Minibinder design against an archaeal bis(5'-nucleosyl)-tetraphosphatase

A phenylalanine on a β-strand is the landmark of this site on an archaeal bis(5'-nucleosyl)-tetraphosphatase (asymmetrical). The starting binder, 71 residues long, sets two helices against it and reaches across the neighbouring surface with a loop at each end. Every structure and binding effect described here is a computational prediction, with no measurement behind it.

Target sequence: MIEELSFGAVVFRKENNKVLFLLLYRKAHKNYIESWDFPRGLIQKNETPEETAKREIVEETSINELKFVKGFKEIIKWFYKKDGNLVSKKVTYFLAETSQLDIKISNEHDDFRWCYFDEACSLIKLKNTKEVLIKADEYLTGRLNKYFD

Starting binder: DDSNYEALTPKETIEAFKEAIKEAIEKIIEDGLKSEELWKELIRIAKTFLEYLEDLKENGPDKFSYKQPPD

Predicted structure:
């Protein structure tokens, strides 16, 4: 059994005191459904979890201006097969702010969208990914009520 | 390459664990039950399967029925 550790972030920006979440689209294949999701990827040797998340976000979106929100970490887990081997997958999502408006998606994705919460919630079909979005929105709403700025 | 990625349902995940445990048992038996590395691997797979089964019982199959894409 192979173990995989991936790191990513819920990337957001502020616009007129509202939050926009970045979603990346991947079309369906034989082996998985179409999805709107957050950027993530495998940890490499000598990387910290946050360094991995930043590198993957830069690679997938060209966003290089990121401020990680302290205290947010959400974990999802699943299992898959790769080359006949059972893989135990763990993804840790941080929460990161950008002021960067322009993005370029990599060839790994087919589209992107900046979404308010309600649209993001409707686009995300994967239950565990939707739970990450909900937790991120709750965390940001709680900070805005108590410690705006 | 995504062509070798196979997303698993809860039923398929259970079958995959059964297969992985069977293979690990066959290896340790063939070794004569001696290799520390083979014992560690078998025990690691078995513990992971137990954790998965407990989570599946607690939270239901809908939490794990998603066909997640690769990274």
């Amino acid at each position: 059994m192979i173990e995989e550790l991936s790191f990513g972030a819920v990337v957001f920006r502020k616009e007129n005191n509202k939050v926009l979440f970045l979603l990346l689209y991947r079309k369906a294949h034989k082996n998985y459904i179409e999805s709107w999701d957050f950027p993530r990827g495998l940890i490499q040797k000598n990387e910290t979890p946050e360094e991995t998340a930043k590198r993957e976000i830069v690679e997938e979106t060209s966003i290089n201006e990121l401020k990680f929100v302290k205290g947010f970490k959400e974990i999802i887990k699943w299992f898959y097969k790769k080359d006949g081997n059972l893989v135990s997958k763990k993804v840790t999502y941080f929460l990161a702010e950008t002021s960067q408006l322009d993005i370029k998606i990599s060839n790994e994705h087919d589209d992107f969208r900046w979404c308010y919460f309600d649209e993001a919630c409707s686009l995300i079909k994967l239950k565990n990914t939707k739970e990450v979005l909900i937790k991120a929105d709750e965390y940001l709403t709680g900070r805005l009520n108590k410690y705006f700025d | 390459d995504d062509s070798n990625y196979e997303a698993l349902t809860p039923k398929e995940t259970i079958e995959a664990f059964k297969e992985a445990i069977k293979e690990a048992i066959e290896k340790i038996i063939e070794d004569g039950l001696k290799s520390e590395e083979l014992w560690k691997e078998l025990i690691r797979i078995a513990k992971t399967f137990l954790e998965y089964l407990e989570d599946l019982k607690e939270n239901g199959p809908d939490k794990f029925s998603y066909k997640q894409p690769p990274d």

Each variant is made from the best design so far and compared with it. Substitutions are always in the binder.

1. Binding after changing glutamate 6 to phenylalanine and phenylalanine 17 to aspartate is predicted to be much weaker. The binder's Glu6, in the N-terminal loop, pairs its backbone with the target's Lys81, while Phe17, in the first helix, rests against the target's Met1, Phe79 and Leu86. The variant has no reliable pose, so its contacts are unknown. A charge facing that hydrophobic patch is a plausible cause, though either substitution could be responsible.

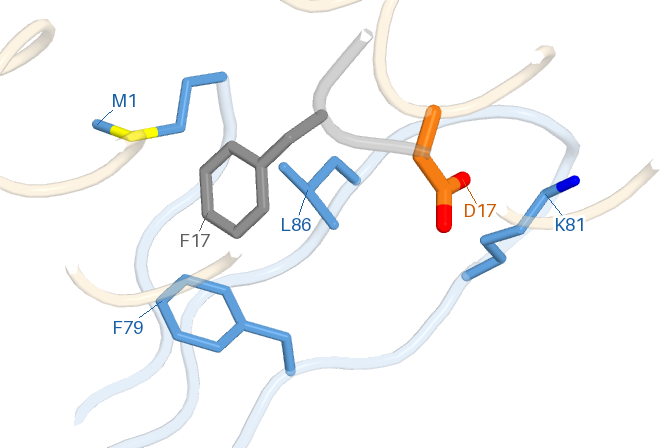
Phenylalanine 17 to aspartate beside the target's Met1, Phe79, Lys81 and Leu86, with the old side chain gray, the new one orange and target residues blue. Throughout, dashed lines are the polar contacts of just the one model drawn; the discussion ignores those that don't recur across predictions.

2. Per the model, leucine 8 to arginine with threonine 48 to asparagine probably impairs recognition severely. In the N-terminal loop, Leu8 lies across the target's Phe79, Tyr80 and Lys81; arginine keeps only Lys81 and brings a like charge close to it. Asn48, in the second helix, still touches the target's Met1 and Phe79 and adds a hydrogen bond to Lys77. Charge repulsion and lost hydrophobic contact may outweigh that bond.

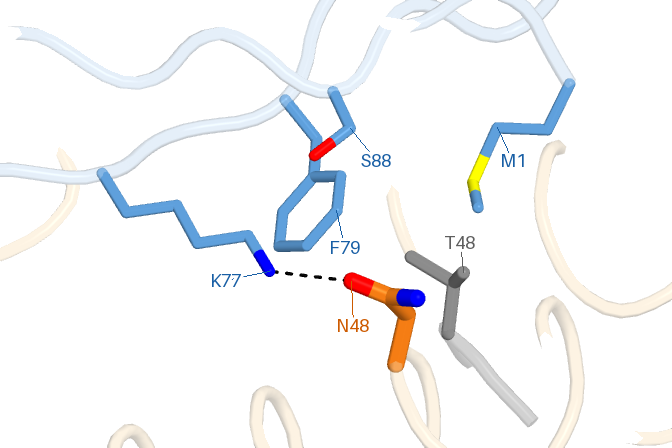
Threonine 48 to asparagine, with the target's Met1, Lys77, Phe79 and Ser88.

3. One would expect the variant with alanine 7 to glutamate and phenylalanine 17 to tyrosine to bind far more weakly. The binder's Ala7 only grazes the target's Asn31 and Tyr80, and the variant cannot be placed with confidence. The hydrophobic patch around binder position 17 may have no room for a hydroxyl, but the new glutamate could equally be the problem.

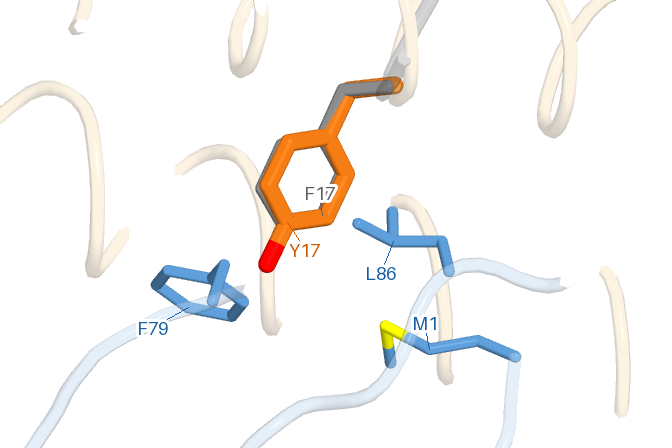
Phenylalanine 17 to tyrosine, laid onto the earlier design's pose, with the target's Met1, Phe79 and Leu86.

4. If the binder undergoes aspartate 2 to alanine and tyrosine 66 to glutamate, its complex is expected to form about as readily. Ala2 still touches the target's Tyr32 but loses the hydrogen bond to it. In the C-terminal loop, Glu66 gives up the tyrosine's contact with the target's Leu126 and Lys127. Neither lost interaction seems essential here, and the starting design stays.

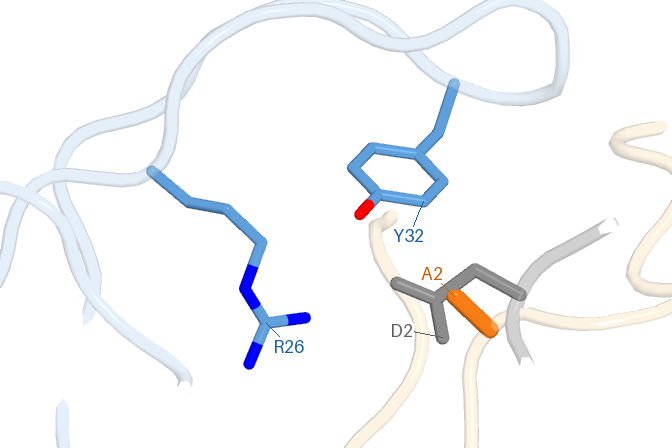
Aspartate 2 to alanine, with the target's Arg26 and Tyr32.

5. Threonine 13 to valine with isoleucine 45 to tyrosine is flagged as a possible no-op for predicted affinity. Val13, in the first helix, meets the target's Phe79 as threonine does. Tyr45, in the second, keeps contact with the target's Met1 and hydrogen-bonds to its backbone, while the binder's Glu41 loses its own bond there. The exchange may simply cancel out, and neither substitution is kept.

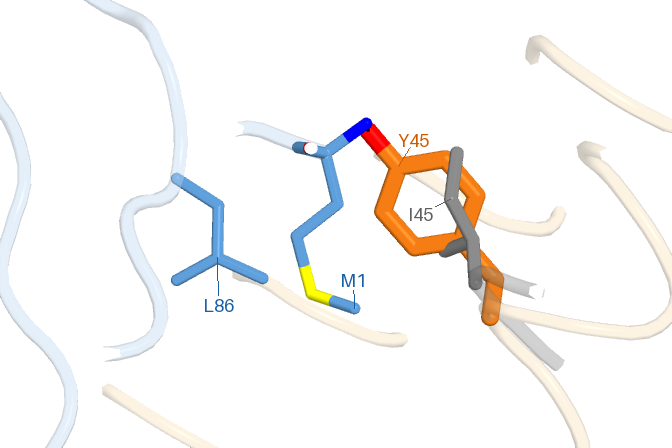
Isoleucine 45 to tyrosine, with the target's Met1 and Leu86.

6. Consider phenylalanine 17 to asparagine, glutamate 19 to aspartate, glutamine 68 to proline and aspartate 71 to glutamate. Predicted affinity is lowered. The pose shifts: Asn17 hardly reaches the target's Phe79, the shorter Asp19 loses a salt bridge to Lys81, and Pro68 moves from the target's Trp78 to Tyr80. The terminal Asp71 forms salt bridges with the target's Arg40 and Lys89 and a hydrogen bond with Ser6; glutamate trades these for a bridge to Arg26 and a position near the like-charged Glu60. Any of these changes could contribute.

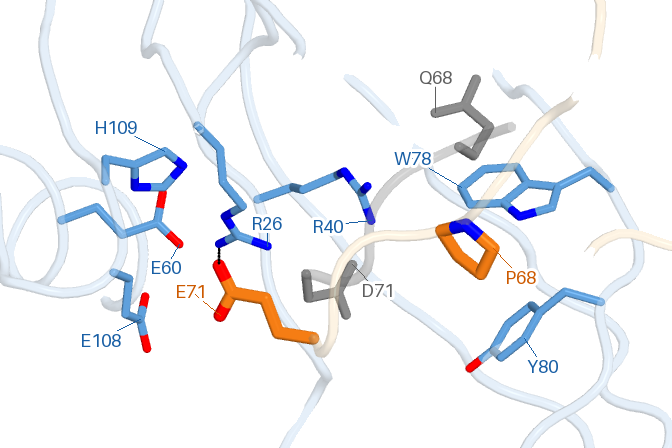
Aspartate 71 to glutamate and glutamine 68 to proline, with the target's Arg26, Arg40, Glu60, Trp78, Tyr80, Glu108 and His109.

7. Binding after changing phenylalanine 64 to tyrosine and lysine 67 to phenylalanine is predicted to be stronger. Both sit in the C-terminal loop, where the old side chains only brush the target. Phe67 now lies against the target's Tyr32, and the binder's Gln68 gains a hydrogen bond to the target's Thr129; Tyr64 makes no lasting contact. The meeting of aromatic rings is a plausible source of the gain, though it is not tested alone. Both substitutions are carried forward.

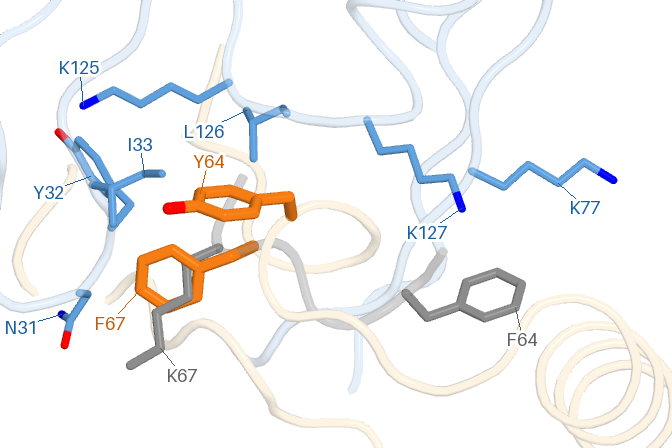
Lysine 67 to phenylalanine and phenylalanine 64 to tyrosine, with the target's Asn31, Tyr32, Ile33, Lys77, Lys125, Leu126 and Lys127.

8. Per the model, leucine 8 to threonine with tyrosine 64 to phenylalanine probably impairs recognition greatly. Thr8 stays against the target's Tyr80 and Lys81 and adds a hydrogen bond to the Phe79 backbone, while Phe64 touches the target's Leu126. However, the binder's Asn4 and Tyr5 lose their earlier hydrogen bonds to the target's Asp83 and Asn31. Leucine may seat this loop better than the smaller, polar threonine, although the reversal at position 64 could also matter.

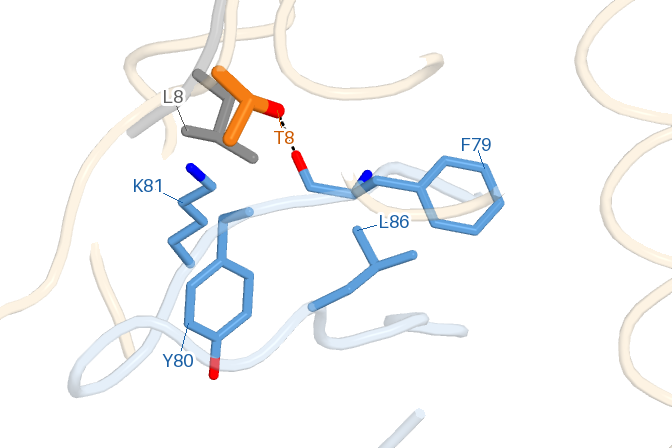
Leucine 8 to threonine, with the target's Phe79, Tyr80, Lys81 and Leu86.

9. One would expect the variant with tyrosine 52 to phenylalanine and glutamine 68 to histidine to bind about as tightly. Phe52, in the second helix, keeps its contact with the target's Phe79, so the hydroxyl seems dispensable. His68 retains the target's Trp78, Leu126 and Asn128, dropping only the hydrogen bond to Thr129. Neither substitution is adopted here.

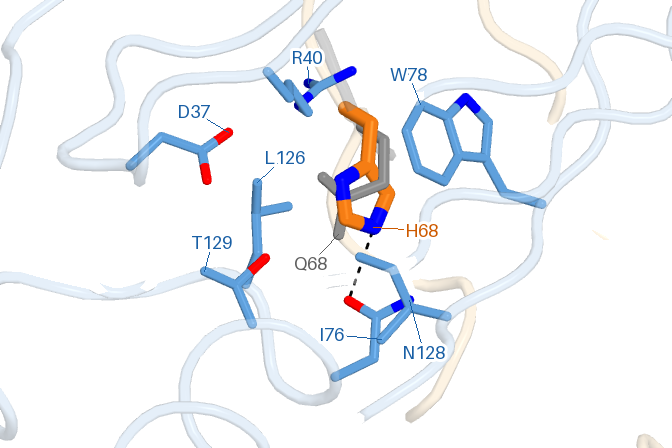
Glutamine 68 to histidine, with the target's Asp37, Arg40, Ile76, Trp78, Leu126, Asn128 and Thr129.

10. If the binder undergoes leucine 8 to isoleucine, threonine 48 to aspartate, serine 65 to asparagine and aspartate 71 to tyrosine, its complex is expected to form less readily. Ile8 adds contact with the target's Phe79, Asp48 a salt bridge to Lys77, and Asn65 contact with Lys127. But Tyr71 merely leans on the target's Arg26, abandoning Ser6, Arg40 and Lys89, and the N-terminal loop rearranges its hydrogen bonds. Losing the terminal aspartate's charge pairing is one likely cost.

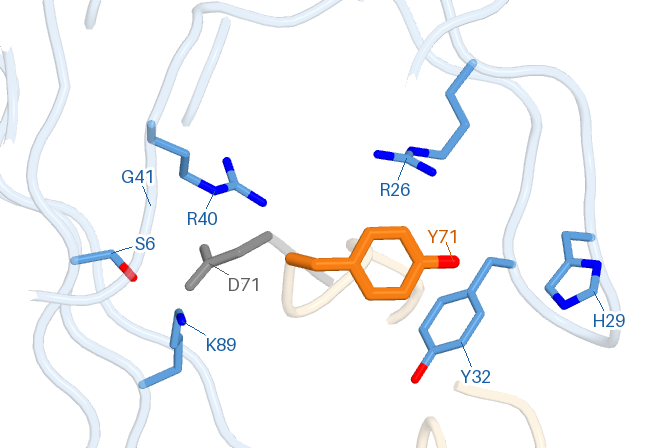
Aspartate 71 to tyrosine, with the target's Ser6, Arg26, His29, Tyr32, Arg40, Gly41 and Lys89.

11. Arginine 44 to alanine with tyrosine 52 to glutamate is flagged for a possible loss of predicted affinity. From the second helix, Arg44 hydrogen-bonds to the target's Met1 backbone and forms a salt bridge with Glu3; alanine can do neither. Glu52 still touches the target's Phe79 but offers it a charged side chain in place of a ring. Both changes are plausible liabilities.

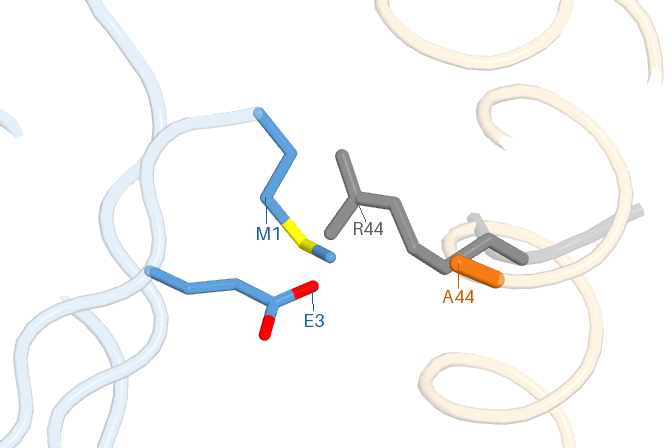
Arginine 44 to alanine, with the target's Met1 and Glu3.

12. Consider asparagine 4 to isoleucine, tyrosine 52 to phenylalanine, tyrosine 66 to glutamate and glutamine 68 to proline. Predicted affinity is raised. Ile4 binds the target's Asp83 through its backbone, replacing a side-chain hydrogen bond, and Phe52 stays on the target's Phe79. Where tyrosine has no steady contact, Glu66 lies against the target's Leu126 and Lys127 and hydrogen-bonds to the Lys127 and Asn128 backbone. Pro68 keeps the target's Trp78 and Leu126 despite losing glutamine's hydrogen bonds. Glu66 makes no lasting contact in variant 4, so its role probably depends on its neighbours. All four substitutions are carried forward.

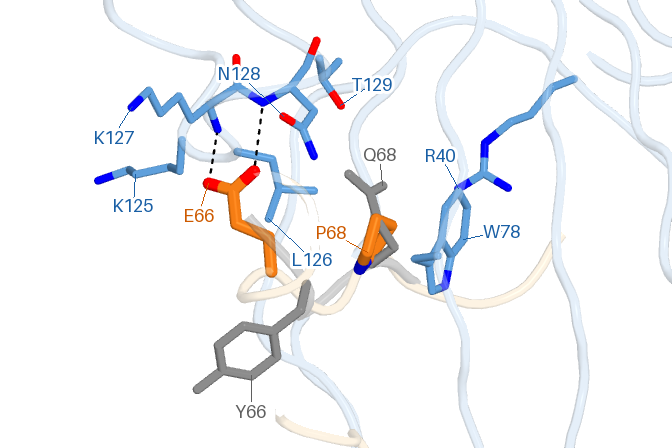
Glutamine 68 to proline and tyrosine 66 to glutamate, with the target's Arg40, Trp78, Lys125, Leu126, Lys127, Asn128 and Thr129.

13. Binding after changing isoleucine 4 to asparagine and glutamate 66 to tyrosine is predicted to be much weaker. Asn4 returns to a side-chain bond with the target's Asp83. Tyr66 touches the target's Ile33 and Leu126 but loses the bonds to the Lys127 and Asn128 backbone. Since Phe52 and Pro68 remain, at least one of the two reversed substitutions appears important to the previous gain.

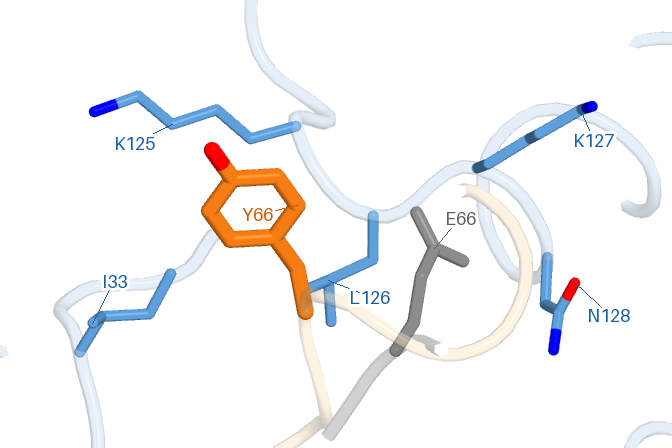
Glutamate 66 to tyrosine, with the target's Ile33, Lys125, Leu126, Lys127 and Asn128.

14. Per the model, lysine 63 to arginine with proline 68 to histidine probably leaves recognition intact. Binder position 63 bonds to the target's Asn128 through its backbone, which arginine does equally well. His68 keeps the target's Trp78 and Leu126 and adds Ile76 without evident benefit. The best design so far is unchanged.

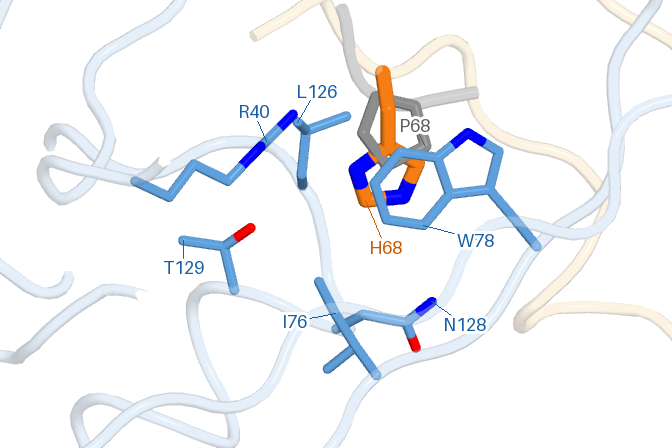
Proline 68 to histidine, with the target's Arg40, Ile76, Trp78, Leu126, Asn128 and Thr129.

15. One would expect the variant with glutamate 41 to methionine and tyrosine 64 to phenylalanine to bind about as tightly. The binder's Glu41 and Arg44 both lose hydrogen bonds to the target's Met1 backbone. Tyr64 by now rests on the target's Trp78 and Phe79, whereas phenylalanine only skims Lys77. The binder's Phe67 regains the target's Tyr32, which may compensate. Neither substitution is kept.

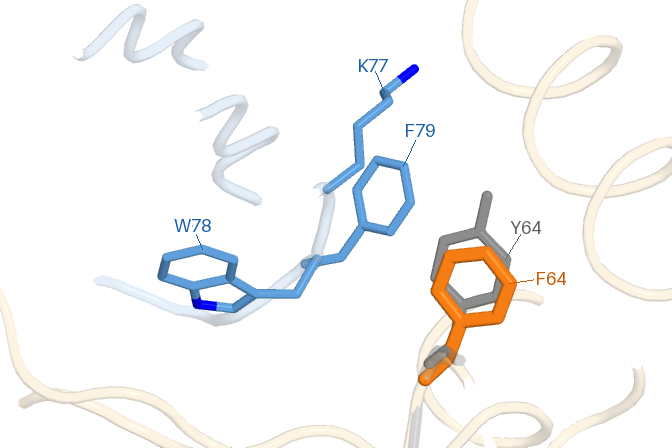
Tyrosine 64 to phenylalanine, with the target's Lys77, Trp78 and Phe79.

16. If the binder undergoes threonine 13 to isoleucine and leucine 56 to isoleucine, its complex is expected to form more readily. Ile13 presents a larger, nonpolar surface to the target's Phe79, which may fit better than threonine or the valine of variant 5. Ile56, in the second helix, stays off the target like the leucine it replaces, so any effect is presumably indirect. The binder's Asp1 also gains a backbone hydrogen bond to the target's Lys30, and Phe67 contacts Tyr32. Both substitutions are carried forward.

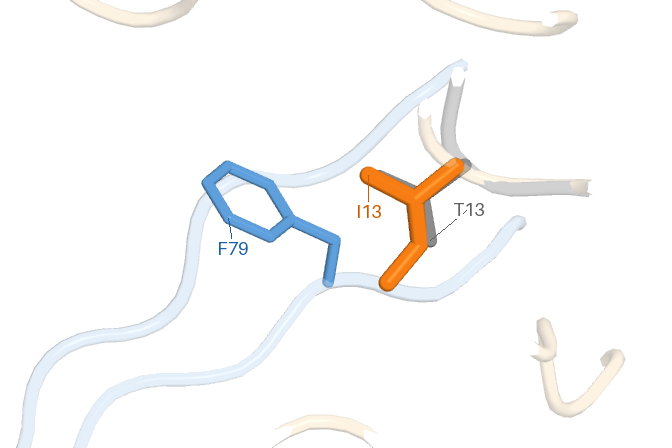
Threonine 13 to isoleucine, with the target's Phe79.

17. Phenylalanine 17 to tryptophan, glutamate 41 to tryptophan, arginine 44 to leucine and lysine 63 to glutamine are together flagged for a possible large loss of predicted affinity. Trp17 keeps the target's Met1, Phe79 and Leu86, and Gln63 keeps its backbone bond to Asn128. Trp41 and Leu44 lose the bonds to the target's Met1 backbone and the salt bridge to Glu3. Since variant 15 tolerates losing those hydrogen bonds, the missing salt bridge or the tryptophans' bulk is a likelier cause.

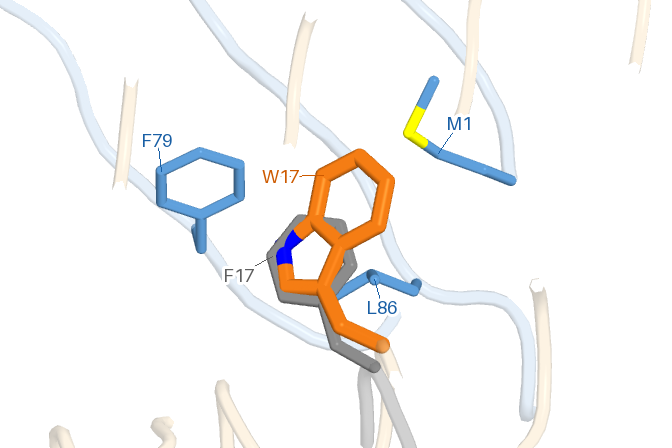
Phenylalanine 17 to tryptophan, with the target's Met1, Phe79 and Leu86.

18. Consider isoleucine 4 to threonine, lysine 18 to isoleucine, alanine 46 to isoleucine and serine 65 to threonine. Predicted affinity is essentially neither raised nor lowered. Thr4 preserves the backbone bonds to the target's Asp83, perhaps because it is β-branched like isoleucine. The other three positions make no sustained contact with the target before or after. None of these substitutions is kept.

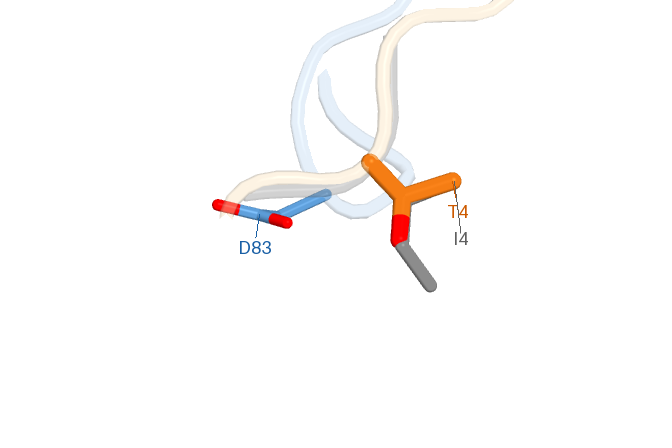
Isoleucine 4 to threonine, with the target's Asp83.

The best design overall is variant 16, predicted to bind far better than the start and with a confidently modelled interface. Its substituted residues are Ile4, Ile13, Phe52, Ile56, Tyr64, Glu66, Phe67 and Pro68.

Final binder: DDSIYEALTPKEIIEAFKEAIKEAIEKIIEDGLKSEELWKELIRIAKTFLEFLEDIKENGPDKYSEFPPPD

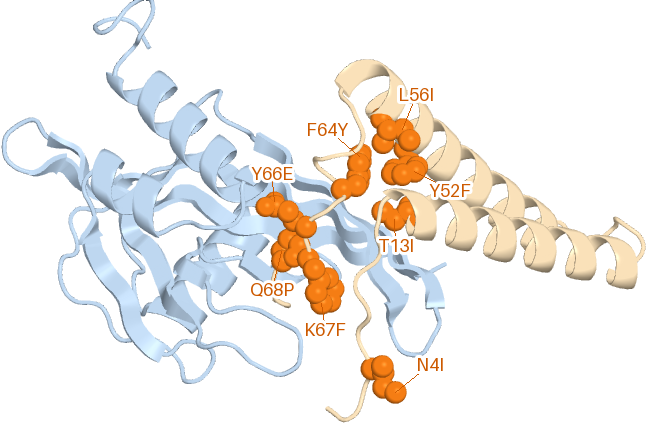
The whole final complex, with the target pale blue, the binder pale orange and side chains that differ from the start as orange spheres.

The predictions favor a largely hydrophobic cover over the target's Phe79, Met1 and Leu86: isoleucine at binder position 13, phenylalanine at 17, threonine at 48 and an aromatic ring at 52. In the N-terminal loop they favor Leu8 against the target's Tyr80 and Lys81, with backbone pairing to Lys81 and Asp83 and isoleucine or threonine at binder position 4. In the C-terminal loop they favor Glu66 at the target's Lys127 and Asn128, Phe67 against Tyr32, and proline or histidine at 68 against Trp78 and Leu126. The binder's Arg44 and Asp71 supply opposite charges for the target's Glu3 and for its Arg40 and Lys89, respectively.

Every variant that replaces the binder's Leu8, Phe17, Arg44, Thr48 or Asp71 is predicted to bind more weakly, although each carries other substitutions too. The predictions therefore favor keeping those residues, avoiding new charges beside the target's Phe79 and positive charge beside its Lys81, and not trading hydrophobic fit for an extra hydrogen bond.